# Nanobody substitutions against a bacterial DUF4258 domain-containing protein

The target was a DUF4258 domain-containing protein from Bacteria.

Target sequence: MLKEREISEEWVWRTINNSDWENIGEDNNIHYFKSIVEHKEQVLHVVVNPHISPKKVVTVFFDRRARRQK

Starting nanobody, numbered sequentially rather than by an antibody scheme: QWQLVESGGGLVQAGGSLRLSCTASGFTGFRAYTGWYRQTAGNEREWVAFILRNGSTRYADSVEGRFTISRDNAKNTVYLQMNSLKPEDTAVYYCAAQGYEGGGLQLADYWGQGTPVTVSS

Co-folded model of the target and the binder:
Amino acid sequence: MLKEREISEEWVWRTINNSDWENIGEDNNIHYFKSIVEHKEQVLHVVVNPHISPKKVVTVFFDRRARRQK
Amino acid sequence: QWQLVESGGGLVQAGGSLRLSCTASGFTGFRAYTGWYRQTAGNEREWVAFILRNGSTRYADSVEGRFTISRDNAKNTVYLQMNSLKPEDTAVYYCAAQGYEGGGLQLADYWGQGTPVTVSS
């Protein structure tokens, strides 16, 4: 998944631990978002299932439609 | 070096209340996600509740309406207010902050030591 999309593991860590914004989806997963300066300021969208231990990353992608909600 | 410390556990009668605290030191990821989990002997840890950086919360079905998670950013502390306690709530309660262990799709959680809660009938 990460290599196939040319996504750095450090970008995933940065997004999960120091997101620009986050929400809880209808799927009850946590959605983390961060603009990645090294990748044209595109928003990395990381989805985490927090209901299992250890928590699991479900998907990671650059999300062209992501917008910060207030 | 960072640390997570739980406190507030003890023995309480059914129907009673306890407030658990989880205080972090030196750990910036604490605010991104803080969760409460609980564990009984011979079982895996069960998720109870979490709170995110923006204050959003979620609860396990078994505790919703009885437990409330909250945060005091000035004290770098997250609380679990447990009301209407039942004997089934007896467990060791752990707070967890998130970490990421590279090379996989699993996160490394940072755990406190646990605080035992016993609810007697």
């Amino acid at each position: 998944m990460l290599k196939e999309r040319e996504i750095s593991e450090e970008w995933v860590w940065r997004t999960i631990n120091n997101s620009d914004w986050e929400n809880i989806g209808e799927d009850n997963n946590i959605h983390y978002f961060k603009s990645i300066v090294e990748h044209k300021e595109q928003v990395l969208h990381v989805v985490v299932n927090p209901h299992i231990s250890p928590k699991k990353v479900v998907t990671v992608f650059f999300d062209r439609r992501a917008r910060r909600q207030k | 070096q960072w640390q997570l410390v739980e406190s507030g556990g003890g023995l309480v009668q059914a129907g009673g209340s306890l407030r658990l605290s989880c205080t972090a030191s030196g750990f910036t990821g604490f605010r991104a996600y803080t969760g409460w989990y609980r564990q009984t002997a011979g079982n895996e840890r069960e998720w109870v509740a979490f709170i995110l950086r923006n204050g959003s919360t979620r609860y396990a079905d078994s505790v919703e309406g009885r437990f409330t998670i909250s945060r005091d950013n000035a004290k770098n502390t997250v609380y679990l207010q447990m009301n209407s306690l039942k004997p089934e709530d007896t467990a060791v309660y752990y707070c967890a902050a998130q970490g990421y262990e590279g090379g996989g799709l699993q996160l490394a959680d940072y755990w406190g030591q646990g605080t035992p809660v016993t609810v007697s009938s």

All structures and outcomes were computed, with a prediction rather than an assay deciding each comparison.

## Design 1

With A to G at position 32 and D to E at position 109, the nanobody was predicted to be a worse binder than the starting design, which remained the running best. In CDR1, binder A32 had rested against target N17, whereas glycine made no steady contact. In CDR3, binder E109 kept the salt bridge to target K55 and also reached target S53 and P54. Losing the alanine methyl group may have outweighed those gains.

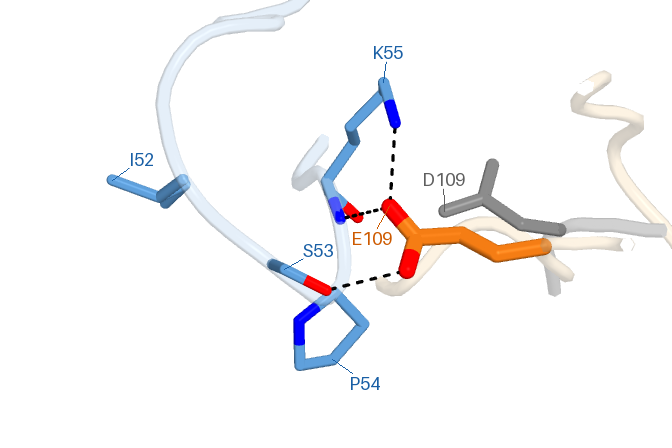
D to E at binder position 109 beside target S53, P54 and K55, with the old side chain gray, the new one orange and target residues blue. Throughout, dashed lines are the polar contacts of just the one model drawn; a bond that most other predictions lack is treated as absent in the text.

## Design 2

With N to S at position 54 and L to F at position 105, the binder's predicted hold loosened. In CDR2, serine kept one hydrogen bond to target E22 but lost the asparagine's second bond and its packing. In CDR3, phenylalanine preserved the leucine's contacts with target M1 and V57, making the shortened side chain at 54 the likelier cause.

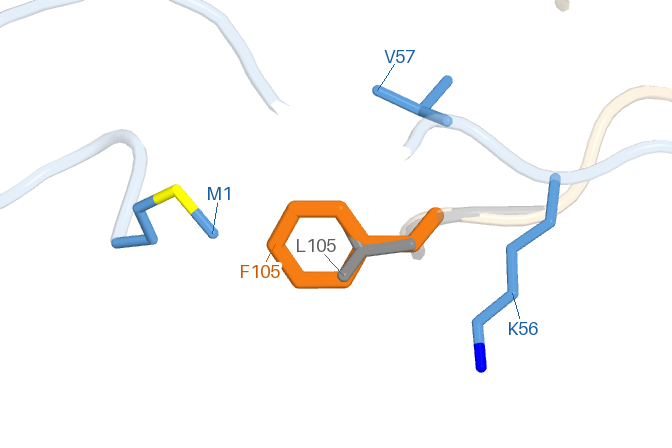
L to F at binder position 105, near target M1, K56 and V57.

## Design 3

Substituting L to G at position 52 and L to Q at position 107 greatly reduced predicted binding. Binder L52 had lain against target E22, I24 and I30, and binder L107 against target I16, V48 and K55. The variant could not be placed reliably, but removing nonpolar bulk from two largely hydrophobic patches was a plausible cause.

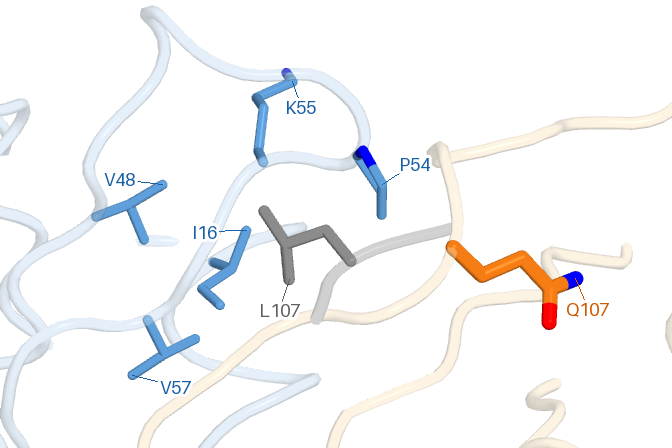
L to Q at binder position 107, near target I16, V48 and K55.

## Design 4

Together, A to T at position 32, R to S at position 53 and Y to F at position 100 amounted to a predicted downgrade. Binder A32 and R53 had contacted target N17, the latter through a hydrogen bond to its backbone, while binder Y100 had met target W13. No dependable structure emerged to show which substitution mattered.

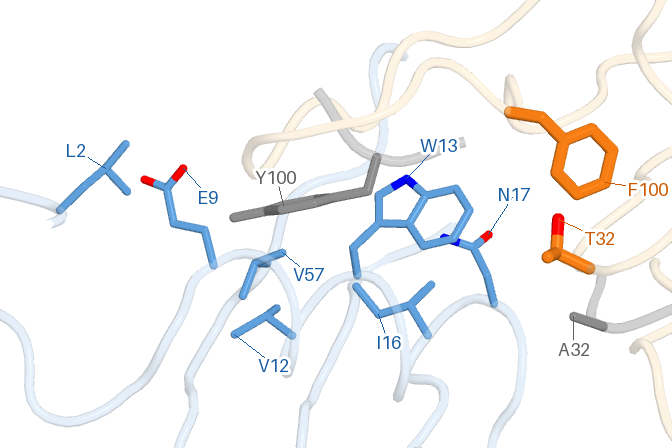
A to T at binder position 32 and Y to F at 100, near target W13, I16 and N17.

## Design 5

Carrying F to W at position 50 and L to W at position 107, the binder was predicted to engage the target far less readily. Binder F50 had covered target I24, I30 and P50, and binder L107 had sat against target I16 and V48. Tryptophan may have been too bulky at one or both sites, although the modelled complex was too uncertain to show this.

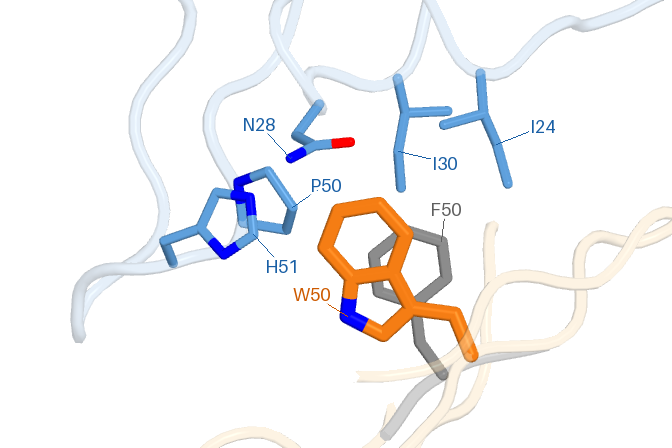
F to W at binder position 50, near target I24, I30 and P50.

## Design 6

The variant with F to Y at position 50 and L to Q at position 105 was a worse predicted binder than the running best. Tyrosine retained the packing against target I24, I30 and P50. Glutamine kept the backbone hydrogen bond to target V57 but lost the leucine's packing against target M1 and V57. Added polarity probably suited one or both hydrophobic surfaces poorly.

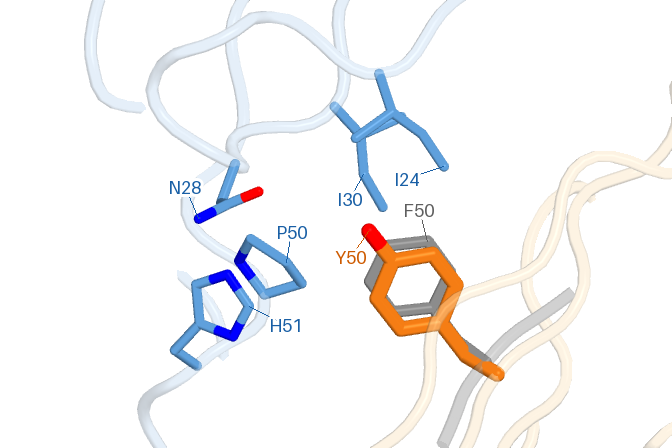
F to Y at binder position 50, near target I24, I30 and P50.

## Design 7

With R to Y at position 53 and N to L at position 54, the modelled hold on the target loosened. Binder Y53 bonded to target N18 instead of the backbone of target N17. Binder L54 lay against target W21 and E22 but lacked the amide to bond with the latter's backbone. Losing these links to the target backbone may have contributed.

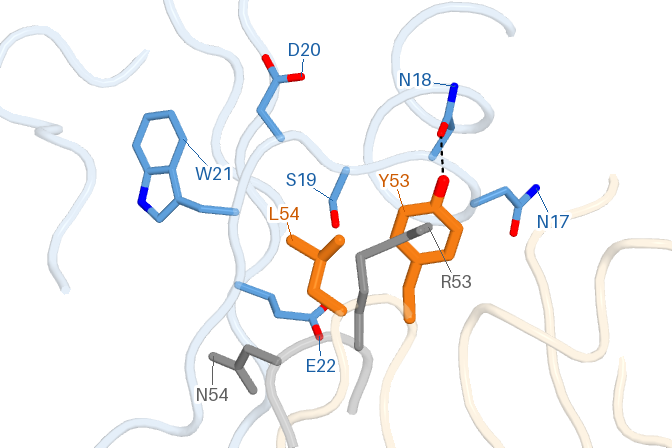
R to Y at binder position 53 and N to L at 54, near target N17, N18, W21 and E22.

## Design 8

Substituting Y to W at position 33 and F to M at position 50 improved predicted binding, and this design became the running best. Binder W33 kept target I30 and P50 but lost target K55. Binder M50 retained the phenylalanine's partners and added target H51, which framework residue Y37 now also engaged. Flexible methionine may have accommodated the larger neighboring ring, but neither substitution was tested alone.

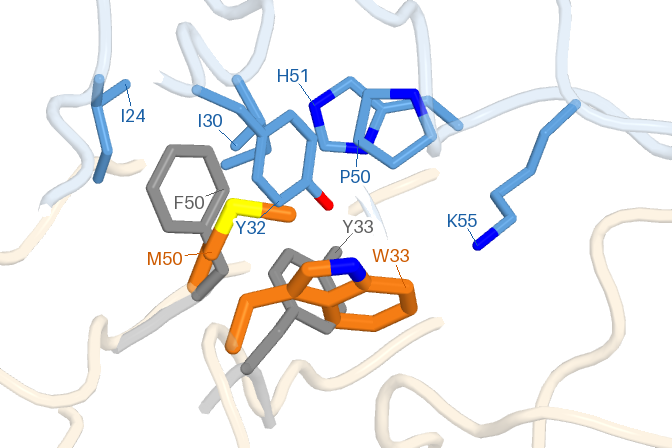
Y to W at binder position 33 and F to M at 50, near target I30, P50 and H51, with the old binder overlaid on the new pose.

## Design 9

The pairing of S to T at position 56 and Y to F at position 100 was neutral for predicted binding and was not kept. Serine and threonine both only grazed target I24. Binder Y100 had rested against target N17 in this background, and phenylalanine made weaker contact, suggesting that the hydroxyl mattered little in this arrangement.

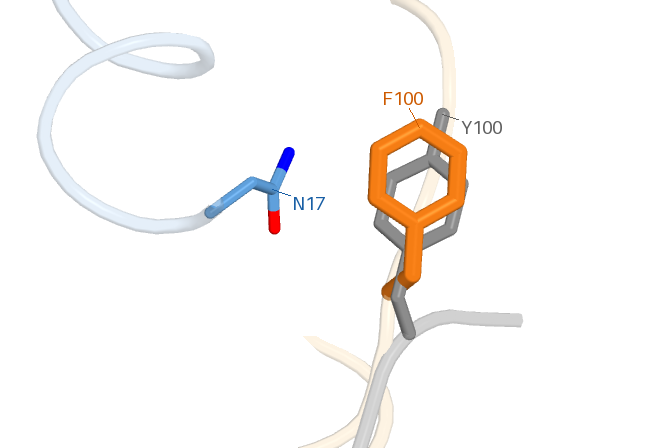
Y to F at binder position 100, near target N17.

## Design 10

Carrying W to Y at position 33 and Q to S at position 98, the binder was predicted to engage the target more readily, and both substitutions were carried forward. The restored tyrosine regained target K55. Binder Q98 had bonded to target I16 and Y32, whereas serine bonded to and packed against target K55. Binder A32 now met target I16 and Y32, suggesting that the smaller serine let CDR1 settle closer.

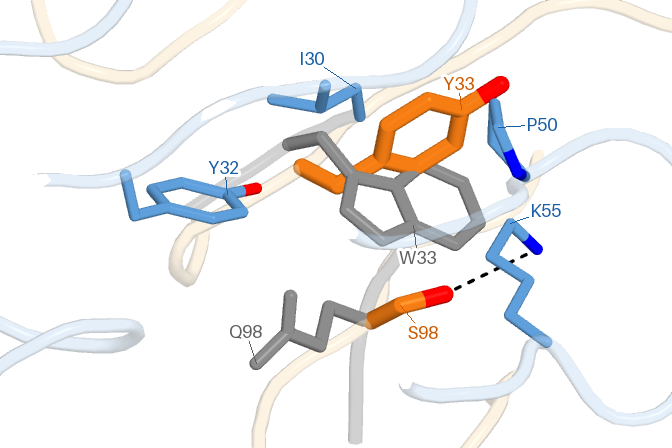
W to Y at binder position 33 and Q to S at 98, near target I30, Y32, P50 and K55, with the old binder overlaid on the new pose.

## Design 11

The variant with R to Q at position 53 and L to A at position 105 was expected to bind worse than the running best. Binder R53 had hydrogen-bonded to target N17 and S19, whereas glutamine made only glancing contacts. Alanine kept the backbone bond to target V57 but lost packing against target M1, L2 and V57. Both replacements appeared too short to maintain the old contacts.

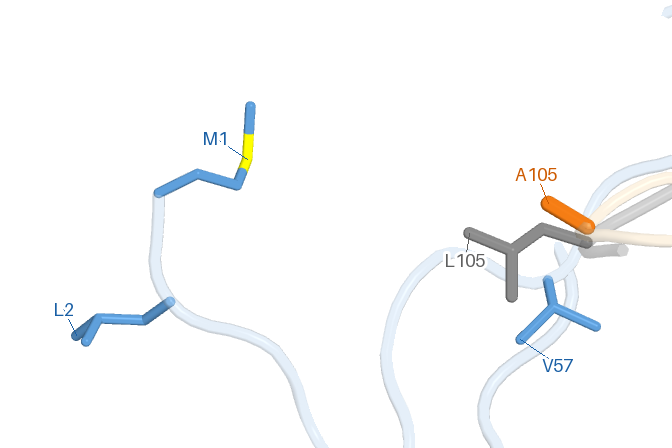
L to A at binder position 105, near target M1, L2 and V57.

## Design 12

With M to F at position 50 and R to Q at position 58, the predicted hold tightened, giving a new running best. Phenylalanine added target P50 to the methionine's contacts with target I24 and I30. Glutamine gave up the arginine's bonds to the backbone of target I24 and G25, kept a bond to target N28 and gained one to target H51. Fuller packing, a better-placed polar group or both could have been responsible.

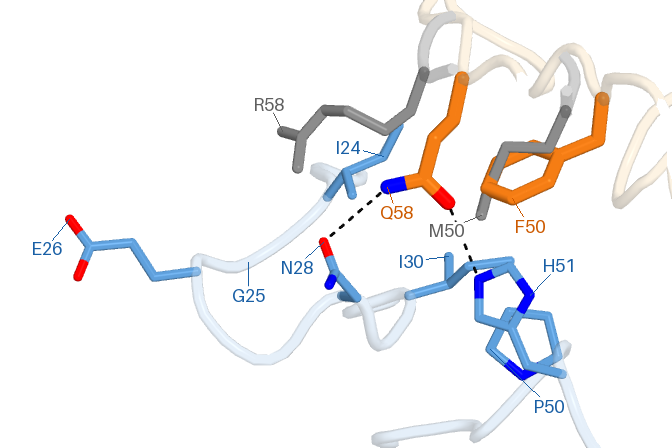
M to F at binder position 50 and R to Q at 58, near target I24, N28, I30, P50 and H51.

## Design 13

Substituting G to D at position 29, G to R at position 99 and Q to V at position 106 improved computed binding, and all three were kept. Both glycines had only brushed target N17. Binder R99 now packed against it, while binder D29 had no lasting target contact. Binder V106 met target P54 as glutamine had, perhaps offering a better nonpolar match to the proline ring. The individual contributions were not separable.

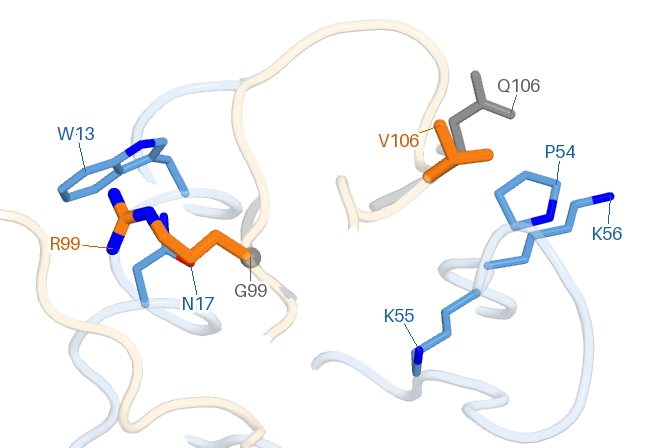
G to R at binder position 99 and Q to V at 106, near target W13, N17 and P54.

## Design 14

Together, G to R at position 103, V to E at position 106 and D to E at position 109 were a predicted downgrade. Arginine lost the glycine's backbone bond to target E9, and binder Y100 lost its bond to the same residue. Binder E106 added target K56, and binder E109 added target S53 and P54 while keeping its salt bridge. Despite these additions, replacing glycine may have disturbed the CDR3 shape that reached target E9.

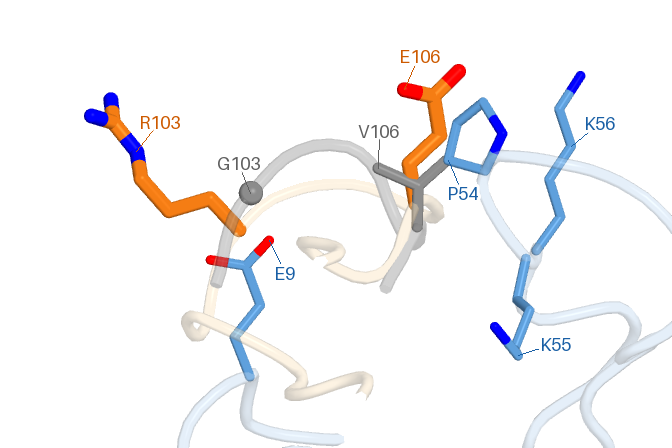
G to R at binder position 103 and V to E at 106, near target E9, P54 and K56.

## Design 15

Carrying N to K at position 54 and V to L at position 106, the binder was predicted to engage the target about as before, and the running best stood. Lysine lost some hydrogen bonding to target E22 but kept its own backbone bond and the packing. Leucine retained target P54 and added target K56. New bonds from binder R53 to target N18 and E22 may have offset the loss.

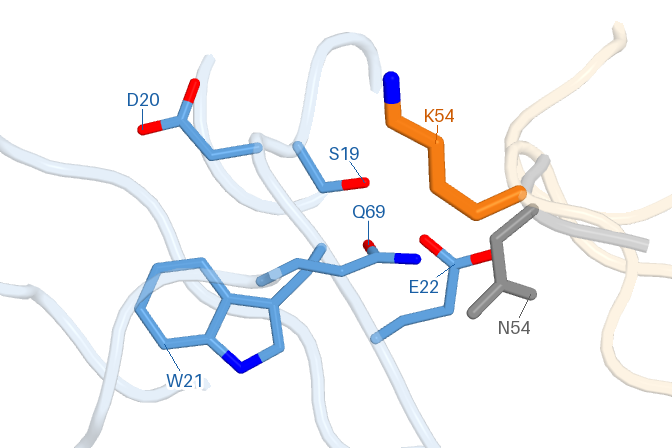
N to K at binder position 54, near target D20, W21 and E22.

## Design 16

The variant with F to V at position 50 and L to F at position 107 was a far worse predicted binder than the running best. Valine lost target I30 and scarcely reached target I24, probably leaving that patch underfilled. Binder F107 kept the leucine's partners, but binder A32 lost target I16 and Y32, so the larger ring may also have displaced neighboring contacts.

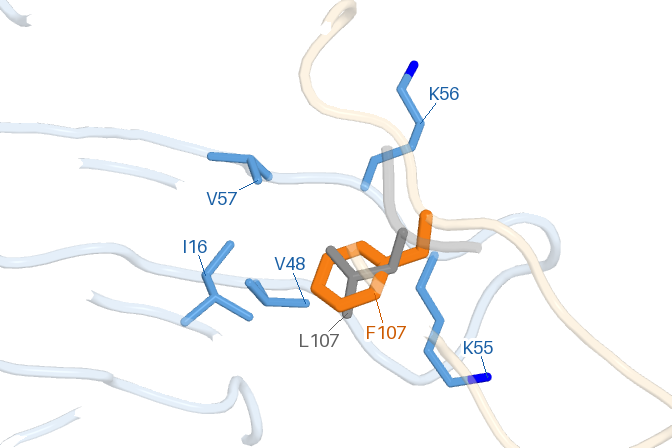
L to F at binder position 107, near target I16, V48 and K55.

## Design 17

With S to V at position 56 and L to F at position 105, the predicted hold was essentially unchanged, and neither substitution was kept. Valine made firmer contact with target I24, while binder L52 lost target E22 and I24. Phenylalanine retained target M1 and V57 but not L2. Its apparent tolerance here was consistent with serine at 54 having caused the decline in design 2.

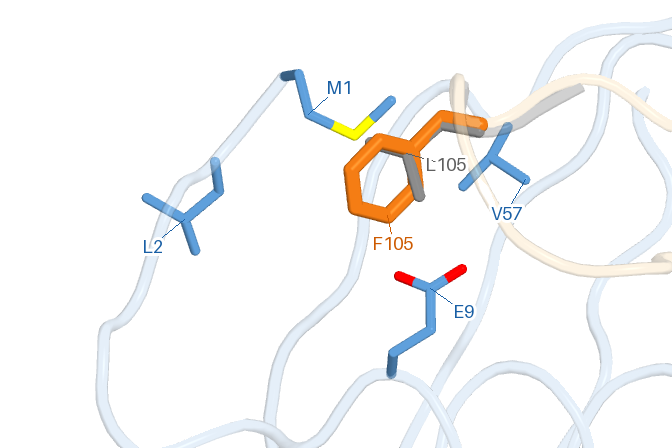
L to F at binder position 105, near target M1, L2 and V57.

## The best design and the target's preferences

Design 13 was the best overall, with a confidently modelled interface and far better predicted binding than the start. Its net substitutions were G to D at position 29, R to Q at 58, Q to S at 98, G to R at 99 and Q to V at 106.

Final sequence: QWQLVESGGGLVQAGGSLRLSCTASGFTDFRAYTGWYRQTAGNEREWVAFILRNGSTQYADSVEGRFTISRDNAKNTVYLQMNSLKPEDTAVYYCAASRYEGGGLVLADYWGQGTPVTVSS

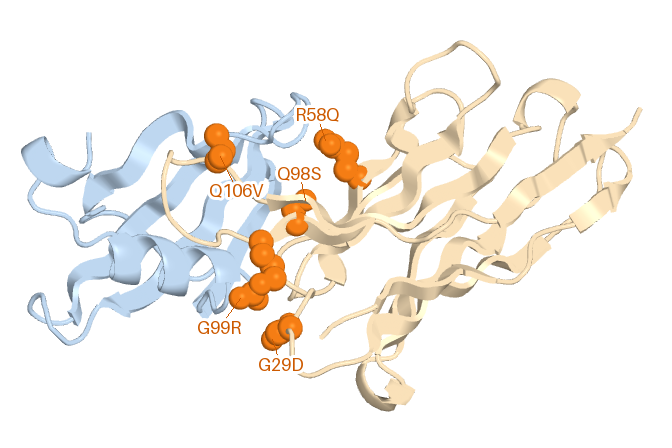
The final complex, with the target pale blue, the binder pale orange and side chains that differ from the start as orange spheres.

The predictions favored well-fitted hydrophobic side chains in two regions. Binder Y33, F50 and L52 together covered target I24, I30 and P50, with methionine also workable at 50. In CDR3, binder L105 and L107 formed backbone bonds to target V57 and K55 while packing against target M1, L2, I16 and V48. Position 105 appeared to need a large nonpolar residue, and position 106 accepted valine or leucine against target P54.

Around these regions, the favored contacts were largely polar. Binder S98 and D109 engaged target K55, binder Q58 bonded to target N28 and H51, and binder R53 and R99 met target N17. Asparagine or lysine at 54 lay against target E22. Binder Y100 spanned the helix around target W13 and, with binder G103, bonded to target E9.

The predictions disfavored designs that replaced binder L107, put valine, tyrosine or tryptophan at 50, stripped the side chain from 52, or made 105 small or polar. Designs that altered binder A32, R53, G103 or D109 also fared worse, even when they gained contacts. Because every design combined substitutions, these preferences remained inferences about individual positions.